# Substitutions in a minibinder against Mycobacterium tuberculosis Rv2179c

The target was Rv2179c, a 3'-5' exoribonuclease from Mycobacterium tuberculosis.

Target sequence: MRYFYDTEFIEDGHTIELISIGVVAEDGREYYAVSTEFDPERAGSWVRTHVLPKLPPPASQLWRSRQQIRLDLEEFLRIDGTDSIELWAWVGAYDHVALCQLWGPMTALPPTVPRFTRELRQLWEDRGCPRMPPRPRDVHDALVDARDQLRRFRLITSTDDAGRGAAR

The site was a proline-rich surface formed by target residues P40, E41, R48, L52 and P53 in helices and T36, F38, D39, P57, P58, A59 and W63 in loops. All structures and outcomes described here were computed by structure prediction, not measured.

Starting binder sequence: MEKEEELEEKFKEVLERFLRIIAAVTASDDPEEKKQQEKWFEEIKTMNVESGEKLLDKVIDSIKDPEQKKYAKFFKKEYKKFKKKKEKEFKKQ

In silico complex, binder last:
């Protein structure tokens, strides 16, 4: 199963602290949560201006502890299932760190969860930078961005299916 | 009684998140405003529900930018809805 994800986070050149995560499965399932554990005082000017105002109201059940987000993702990714898991992100190096830190050190990551996030931008470049639709207006929302990544993946790979169909 | 303490702690937890987010969103590079923000973050650490609700009003009153003030008032409205909803749920038990 392919999963497309995006995160918002606080970073200061030393650490990465998860704010929110959005995950979209290729089968249409969606997950979104905001961490109760990030420190807004540590947020820089950019995060305070562009990320924090777009978070759901703090009374929403979307706000969850890191432990709860970890348990939710174990269920959502179906880590005890038989299907392989593919993780995809756009420019996803920091997103991969933010995701993996939910389990602690890399050695604590469940065996079925990949230690590798596939880079959607690399796929896009390898396919000749095909034209993409404009990004949605709700920029800096992890779920909106995760949906857009799945949409982009389908557009990038649709020429593969057309090429395979033509070869037959 | 135990349920009332759990409800009070839940209100405090949610109110703290509102206050921390509002304070962070409304911060500026002005040194005097930064000092005021630091005082709010320290006050949040030791507040209860009553003192935290008073702090929320104080924070909102201090906001100069109209868009930031509208944002903070929206959050106060959402907190009040949450509190009323939970109080109704408690009375049904």
């Amino acid at each position: 199963m392919r999963y497309f994800y995006d995160t918002e986070f606080i970073e200061d050149g030393h650490t990465i602290e998860l704010i929110s995560i959005g995950v979209v499965a290729e089968d249409g399932r969606e997950y979104y949560a905001v961490s109760t554990e990030f420190d807004p005082e540590r947020a820089g000017s950019w995060v305070r201006t562009h990320v924090l105002p777009k978070l759901p109201p703090p009374a929403s059940q979307l706000w969850r502890s890191r432990q709860q987000i970890r348990l939710d993702l174990e269920e959502f990714l179906r880590i005890d299932g038989t299907d392989s898991i593919e993780l995809w992100a756009w420019v996803g190096a920091y997103d991969h760190v933010a995701l993996c830190q939910l389990w602690g050190p890399m050695t604590a990551l469940p065996p079925t969860v990949p230690r590798f996030t596939r880079e959607l931008r690399q796929l896009w470049e390898d396919r000749g930078c095909p034209r993409m639709p404009p990004r949605p207006r709700d920029v800096h929302d992890a779920l909106v961005d995760a949906r857009d990544q799945l949409r982009r993946f389908r557009l990038i790979t649709s020429t593969d299916d057309a090429g395979r169909g033509a070869a037959r | 009684m135990e349920k009332e303490e759990e409800l009070e702690e839940k209100f405090k937890e949610v109110l703290e998140r509102f206050l921390r987010i509002i304070a962070a969103v409304t911060a500026s590079d002005d040194p005097e405003e930064k000092k005021q923000q630091e005082k709010w973050f320290e006050e949040i650490k030791t507040m209860n529900v009553e003192s935290g609700e008073k702090l929320l009003d104080k924070v909102i009153d201090s906001i100069k930018d109209p868009e930031q003030k509208k944002y903070a008032k929206f959050f106060k409205k959402e907190y009040k809805k949450f509190k009323k909803k939970k109080e109704k749920e408690f009375k049904k038990q």

The 93-residue binder met this surface mainly through helices 1 and 4, with a smaller contribution from helix 2. Each trial introduced one or more substitutions into the running best, initially the starting binder, and was compared with it.

## Trial 1: F18→W + R20→V + Q37→W

In binder helix 1, F18 lay against target P58 and R20 against target P40, while Q37 in helix 2 grazed target R48. Together the substitutions were predicted to impair binding severely. The variant could not be placed on the target with confidence, so the contacts offered no explanation, and no single change could be blamed.

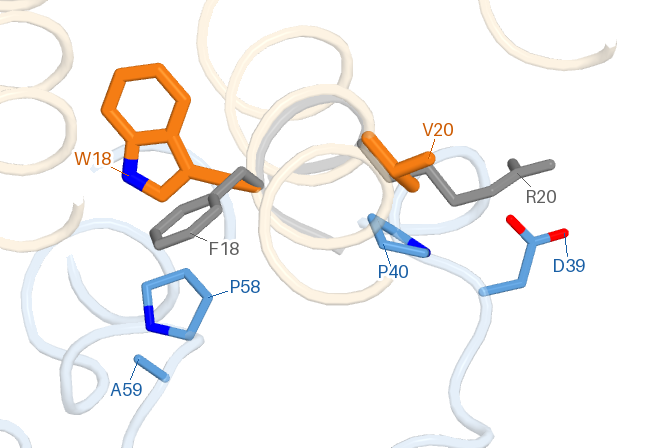
R20→V and F18→W near target D39, P40, P58 and A59, with old side chains in gray, new ones in orange and target residues in blue. Throughout, dashed lines are the polar contacts of just the one model drawn; only those that persist from model to model count as bonds in the text.

## Trial 2: F75→V

Binder F75, in helix 4, rested on target P58. The valine variant scored about level with the running best and was not kept. V75 made no consistent contact, but binder F18 extended its packing to target P57 and A59, which may have compensated for the missing ring.

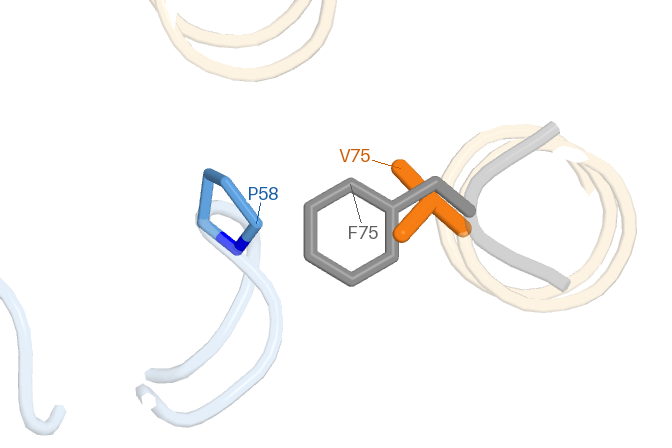
F75→V beside target P58.

## Trial 3: I21→V

I21 in binder helix 1 sat against a hydrophobic cluster of target F38, P40 and W63. Shortening it to valine left predicted binding essentially unchanged, and isoleucine stayed. V21 only brushed target P40, L52 and W63. New hydrogen bonds from binder Y71 to the backbone of target P53 and K54 possibly offset the looser fit.

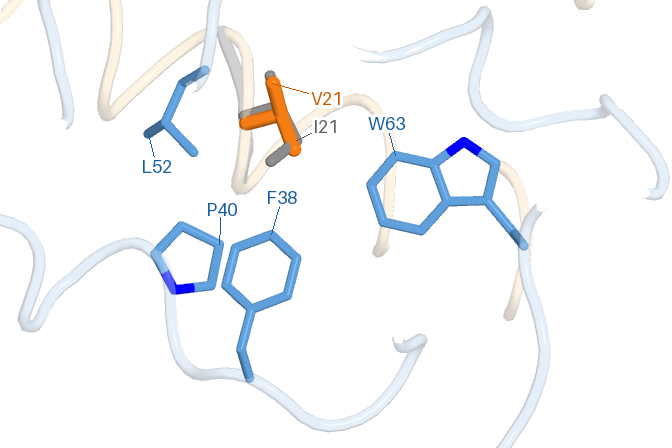
I21→V among target F38, P40, L52 and W63.

## Trial 4: A24→E

The small side chain of binder A24, in helix 1, touched target P40. With glutamate there, the design came out far behind in the prediction. No reliable arrangement of the complex emerged. A longer, charged side chain probably fitted poorly where the helix passed so close to the proline.

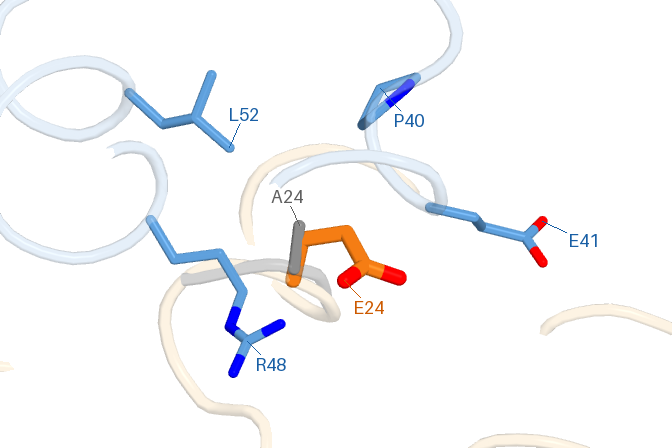
A24→E with target P40, E41, R48 and L52.

## Trial 5: A27→K

A27, in a binder loop, made only glancing contact with target R48. Lysine made little difference to predicted binding and was not adopted. K27 lay along target R48, bringing like charges close together, so any benefit from the added packing may have been cancelled by repulsion.

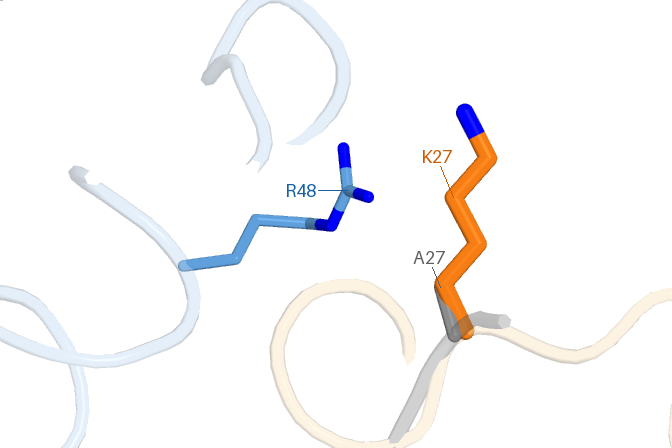
A27→K next to target R48.

## Trial 6: F18→A

The ring of F18, in binder helix 1, leaned on target P58. Its replacement by alanine was predicted to improve binding greatly, and the variant became the running best. A18 still reached target P58, and binder A27 gained packing against target R48. Since a methyl group was enough to keep the proline contact, the ring may have been excess bulk that hindered the helix from settling onto the site.

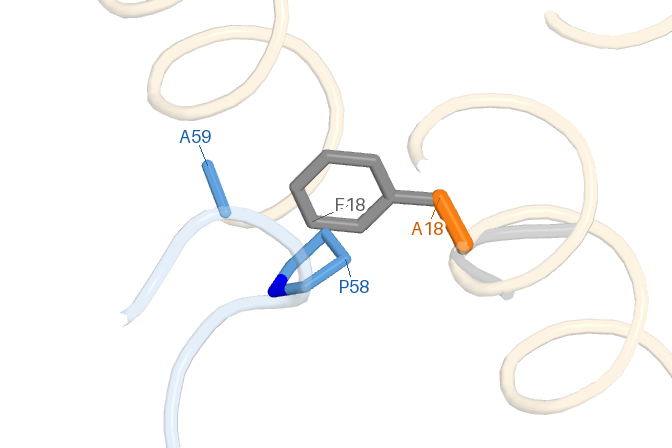
F18→A facing target P58 and A59.

## Trial 7: Y71→W + F75→N + F82→W

Along binder helix 4, Y71 contacted target P53 and hydrogen-bonded to the backbone of target L52, F75 covered target P57 and P58, and F82 met target A59. The combination scored above the running best, and all three substitutions were carried forward. W71 lay on target P53 and hydrogen-bonded to its backbone, N75 touched target P58, and W82 remained on target A59. An indole offers a proline both a broad face and a hydrogen-bond donor, which may have helped, although this trial did not separate the contributions.

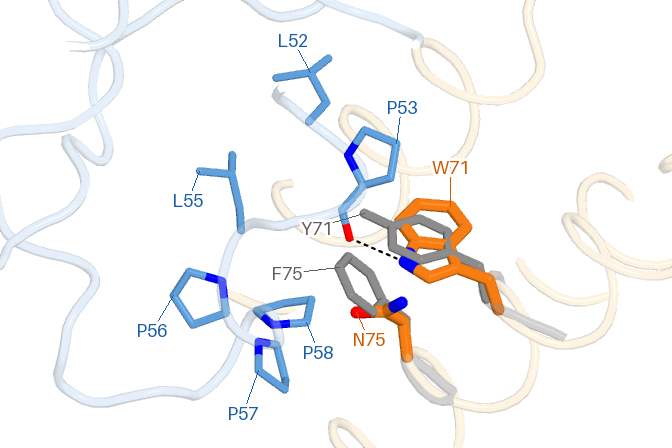
Y71→W and F75→N along target L52, P53, P57 and P58.

## Trial 8: N75→I

Binder N75 bordered target P58 from helix 4. Isoleucine came out about even in the prediction, so asparagine was retained. I75 held the same proline contact, and binder R17 picked up target T36. Greater hydrophobicity at position 75 appeared to bring no advantage.

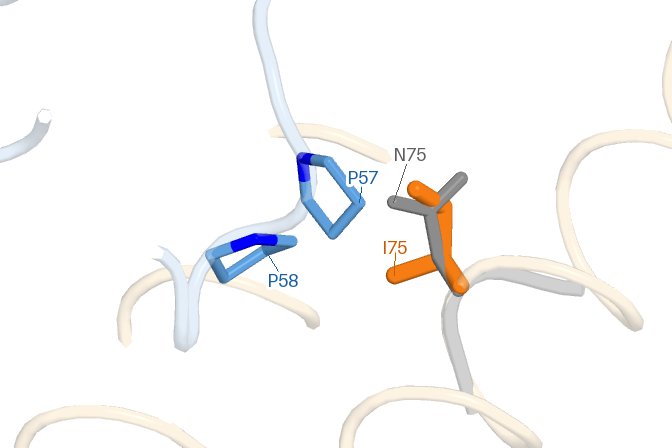
N75→I beside target P57 and P58.

## Trial 9: R17→F

R17 in binder helix 1 stretched across target P58 and W63 and donated a hydrogen bond to the P58 backbone. The phenylalanine variant scored below the running best. F17 touched target T36 and F38 as well as P58 and W63, but could not form the hydrogen bond, and binder A18 and N75 lost contact with target P58. Wider nonpolar contact apparently did not replace that polar anchor.

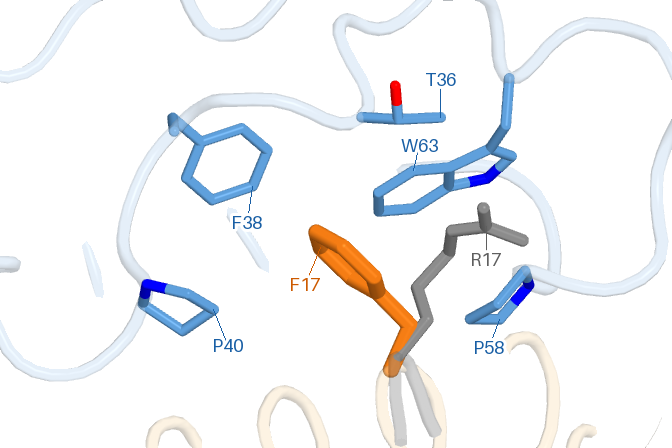
R17→F with target T36, F38, P58 and W63.

## Trial 10: R17→W + I21→F + A24→L

On binder helix 1, R17 engaged target P58 and W63, I21 met target F38, P40 and W63, and A24 abutted target P40. This variant fell far behind in the prediction. Its position on the target was too uncertain for contacts to be assigned. Placing bulky side chains together on one helix face plausibly overcrowded the interface, though their individual effects were unresolved.

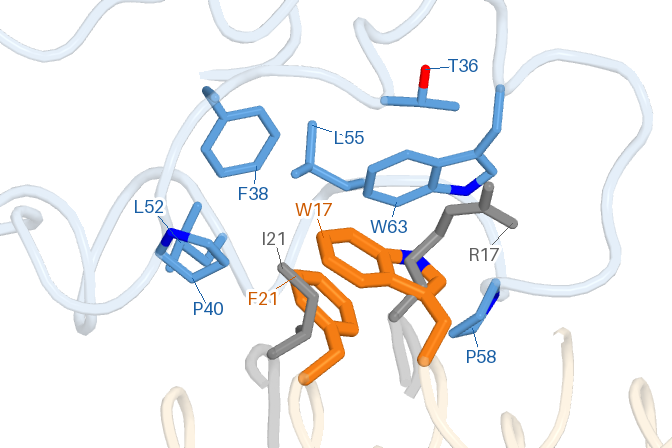
I21→F and R17→W near target F38, P40, L52, P58 and W63.

## Trial 11: I21→W

Binder I21 occupied the patch formed by target F38, P40 and W63. Tryptophan at this helix 1 position was predicted to impair binding. W21 lay instead against target L52, L55, P57 and P58 and hydrogen-bonded to the L52 backbone, while binder R20 lost target P40 and binder F74 lost target P57. The indole seemed too large for a patch that had accepted isoleucine or valine.

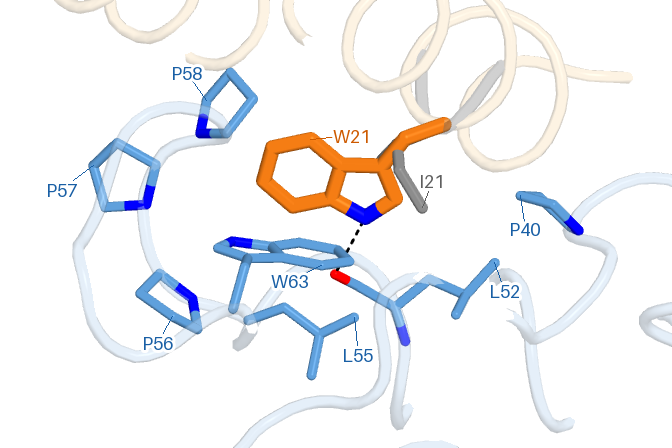
W21 replacing I21 among target P40, L52, L55, P57, P58 and W63.

## Trial 12: E78→M

E78, in binder helix 4, lay alongside target P57. Methionine scored about the same as the running best and was not carried forward. M78 preserved that contact, although binder F74 came away from target P57 and binder R20 from target P40. The proline probably needed only the aliphatic portion that both side chains supplied.

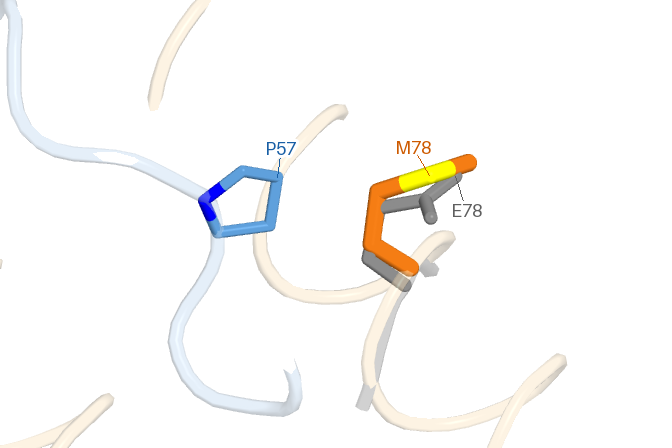
E78→M next to target P57.

## Trial 13: F41→K

F41 in binder helix 2 placed its nonpolar ring against the acidic target residue E41. The lysine variant came out ahead in the prediction and became the running best. K41 kept the packing and added a salt bridge to target E41, while the backbone of binder A24 gained a hydrogen bond to target R48. Giving the carboxylate an oppositely charged partner was the likely source of the gain.

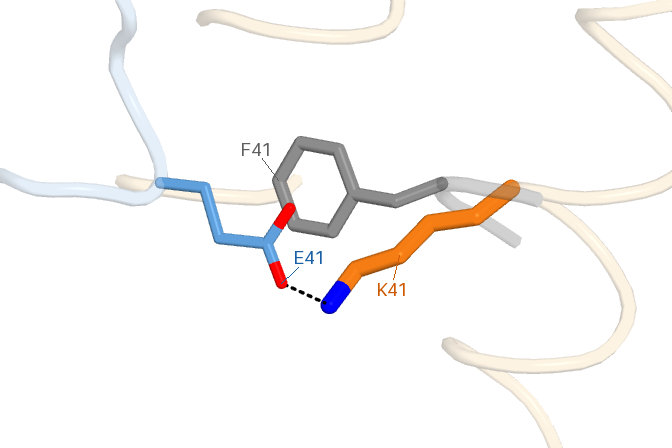
Binder F41→K opposite target E41.

## Trial 14: W71→I

Binder W71, in helix 4, covered target P53 and hydrogen-bonded to its backbone. Isoleucine was predicted to leave binding much as it was, and tryptophan stayed. I71 scarcely reached target P53, but binder Q68 now packed there and binder N75 gained target P57. These neighbours may have made up for the lost indole.

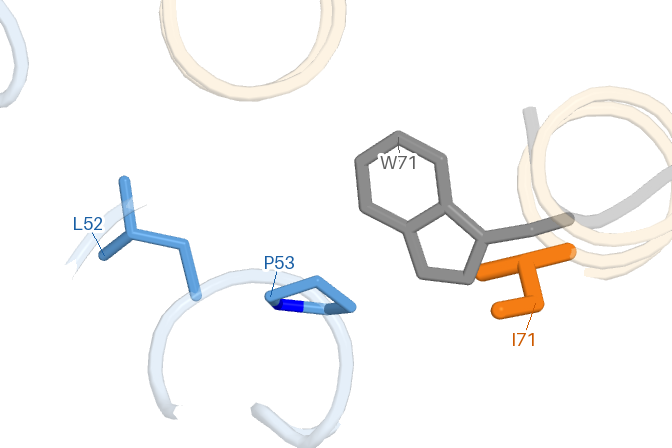
W71→I near target L52 and P53.

## Trial 15: R20→Y + V25→Q + E38→I

In binder helix 1, R20 formed a salt bridge with target D39 and rested on target P40, and V25 contacted target L52 and P53. Binder E38, in helix 2, lay near the like charge of target E41. The triple variant scored far below the running best. Y20 and Q25 made only marginal contacts, I38 had no stable partner, and the hydrogen bonds from binder A24 and W71 to the target disappeared. Loss of the salt bridge and of nonpolar packing probably outweighed any relief of repulsion, but no substitution was tested alone.

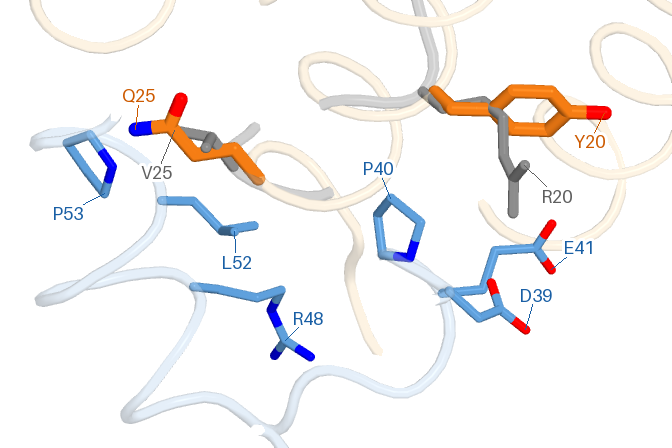
V25→Q and R20→Y with target D39, P40, E41, R48, L52 and P53.

## Trial 16: A27→D

Binder loop residue A27 lay just within reach of target R48. Aspartate came out neither clearly ahead nor behind in the prediction, and alanine was kept. D27 formed a salt bridge with target R48, while binder A24 traded its backbone hydrogen bond to that arginine for packing. One polar interaction may simply have replaced another. As lysine had also been neutral in effect, charge at this position seemed to matter little.

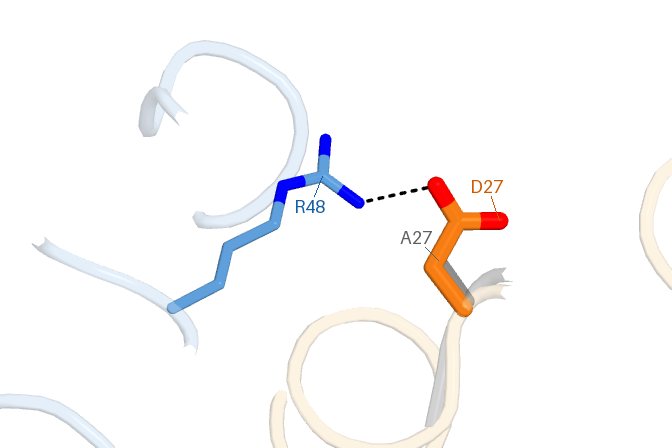
A27→D beside target R48.

## Trial 17: R20→L + A24→F + K41→H

Binder R20 in helix 1 and K41 in helix 2 formed salt bridges with target D39 and E41, respectively. Binder A24 touched target P40 and hydrogen-bonded through its backbone to target R48. A large impairment of binding was predicted for this set. L20 only skimmed target P40, F24 lay on target P40 and E41, and H41 made a hydrogen bond to target E41. Removal of the salt bridges and added bulk at position 24 could each have contributed.

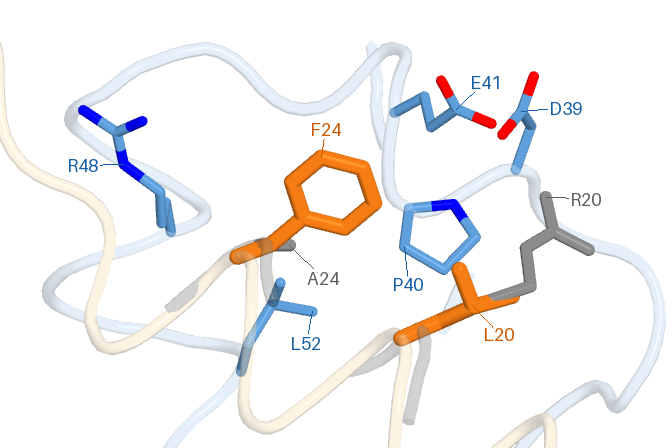
A24→F and R20→L near target D39, P40, E41 and R48.

## Trial 18: W71→Y

W71 in binder helix 4 both packed against target P53 and bonded to its backbone. Returning to the starting tyrosine put the design behind in the prediction. Y71 kept the packing without the hydrogen bond, and binder R20 left target D39 and P40 for a salt bridge with target E41. This suggested that W71 had contributed to the gain in trial 7. The missing hydrogen bond was unlikely to be the whole explanation, however, because isoleucine had also lacked it without penalty.

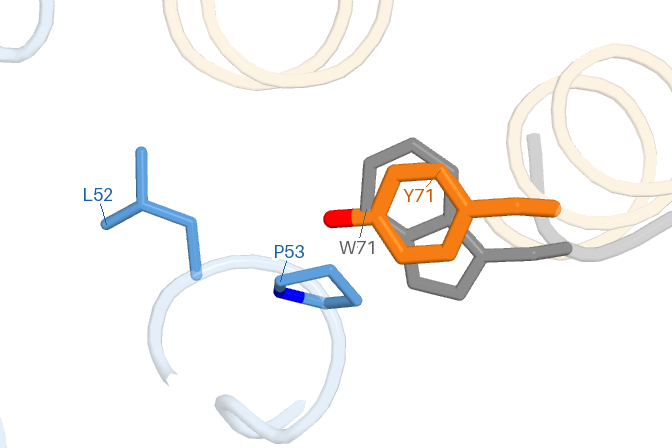
W71→Y facing target L52 and P53.

## Trial 19: N75→D

From helix 4, binder N75 contacted target P58. The aspartate variant scored on a par with the running best and did not replace it. D75 touched target P57 and P58, while binder R20 lost target D39 and P40 and binder I21 lost target F38. The contacts did not make clear why these losses carried so little cost.

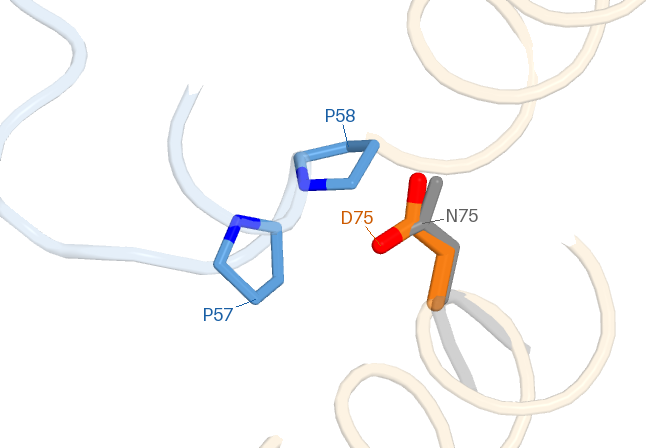
N75→D alongside target P57 and P58.

## Final design: F18→A + F41→K + Y71→W + F75→N + F82→W

The best design overall was the variant from trial 13, which also carried the substitutions of trials 6 and 7. It scored far above the starting binder, and its interface was predicted with confidence.

Final binder sequence: MEKEEELEEKFKEVLERALRIIAAVTASDDPEEKKQQEKWKEEIKTMNVESGEKLLDKVIDSIKDPEQKKWAKFNKKEYKKWKKKKEKEFKKQ

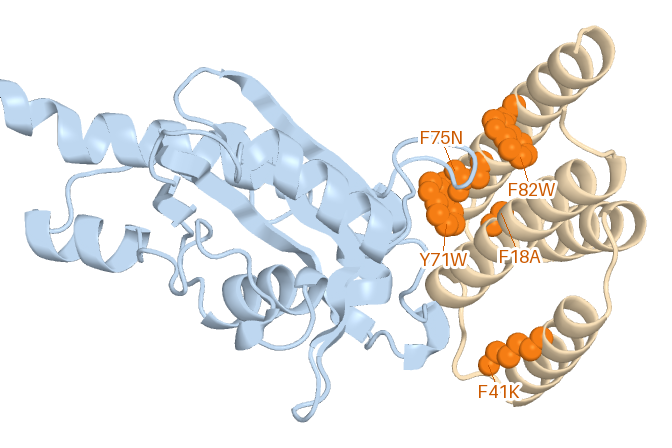
The whole final complex, with the target in pale blue, the binder in pale orange and side chains that differ from the start as orange spheres.

## What the predictions favored at this site

The predictions favored compact nonpolar side chains along the contact face of binder helix 1: V14 and A18 at target P58, I21 at target F38, P40 and W63, A24 at target P40, and V25 at target L52 and P53. Reducing position 18 to alanine gave the largest predicted gain, and position 21 tolerated valine. Around this face, long basic side chains were favored, with binder R17 bonding to the backbone of target P58 and binder K41 pairing with target E41. Binder R20 paired with target D39, although it was only ever replaced alongside other residues, and its salt bridge was lost in one variant without penalty.

Binder helix 4 covered target P53, P57, P58 and A59 and was more permissive. Position 71 favored tryptophan over tyrosine, with isoleucine about equal to tryptophan. Positions 75 and 78 accepted polar or nonpolar residues, and loop position 27 accepted either charge. The predictions argued against aromatic bulk at binder positions 17, 18 and 21 and against glutamate at position 24. Combinations that enlarged A24 or replaced R20 were also consistently disfavored.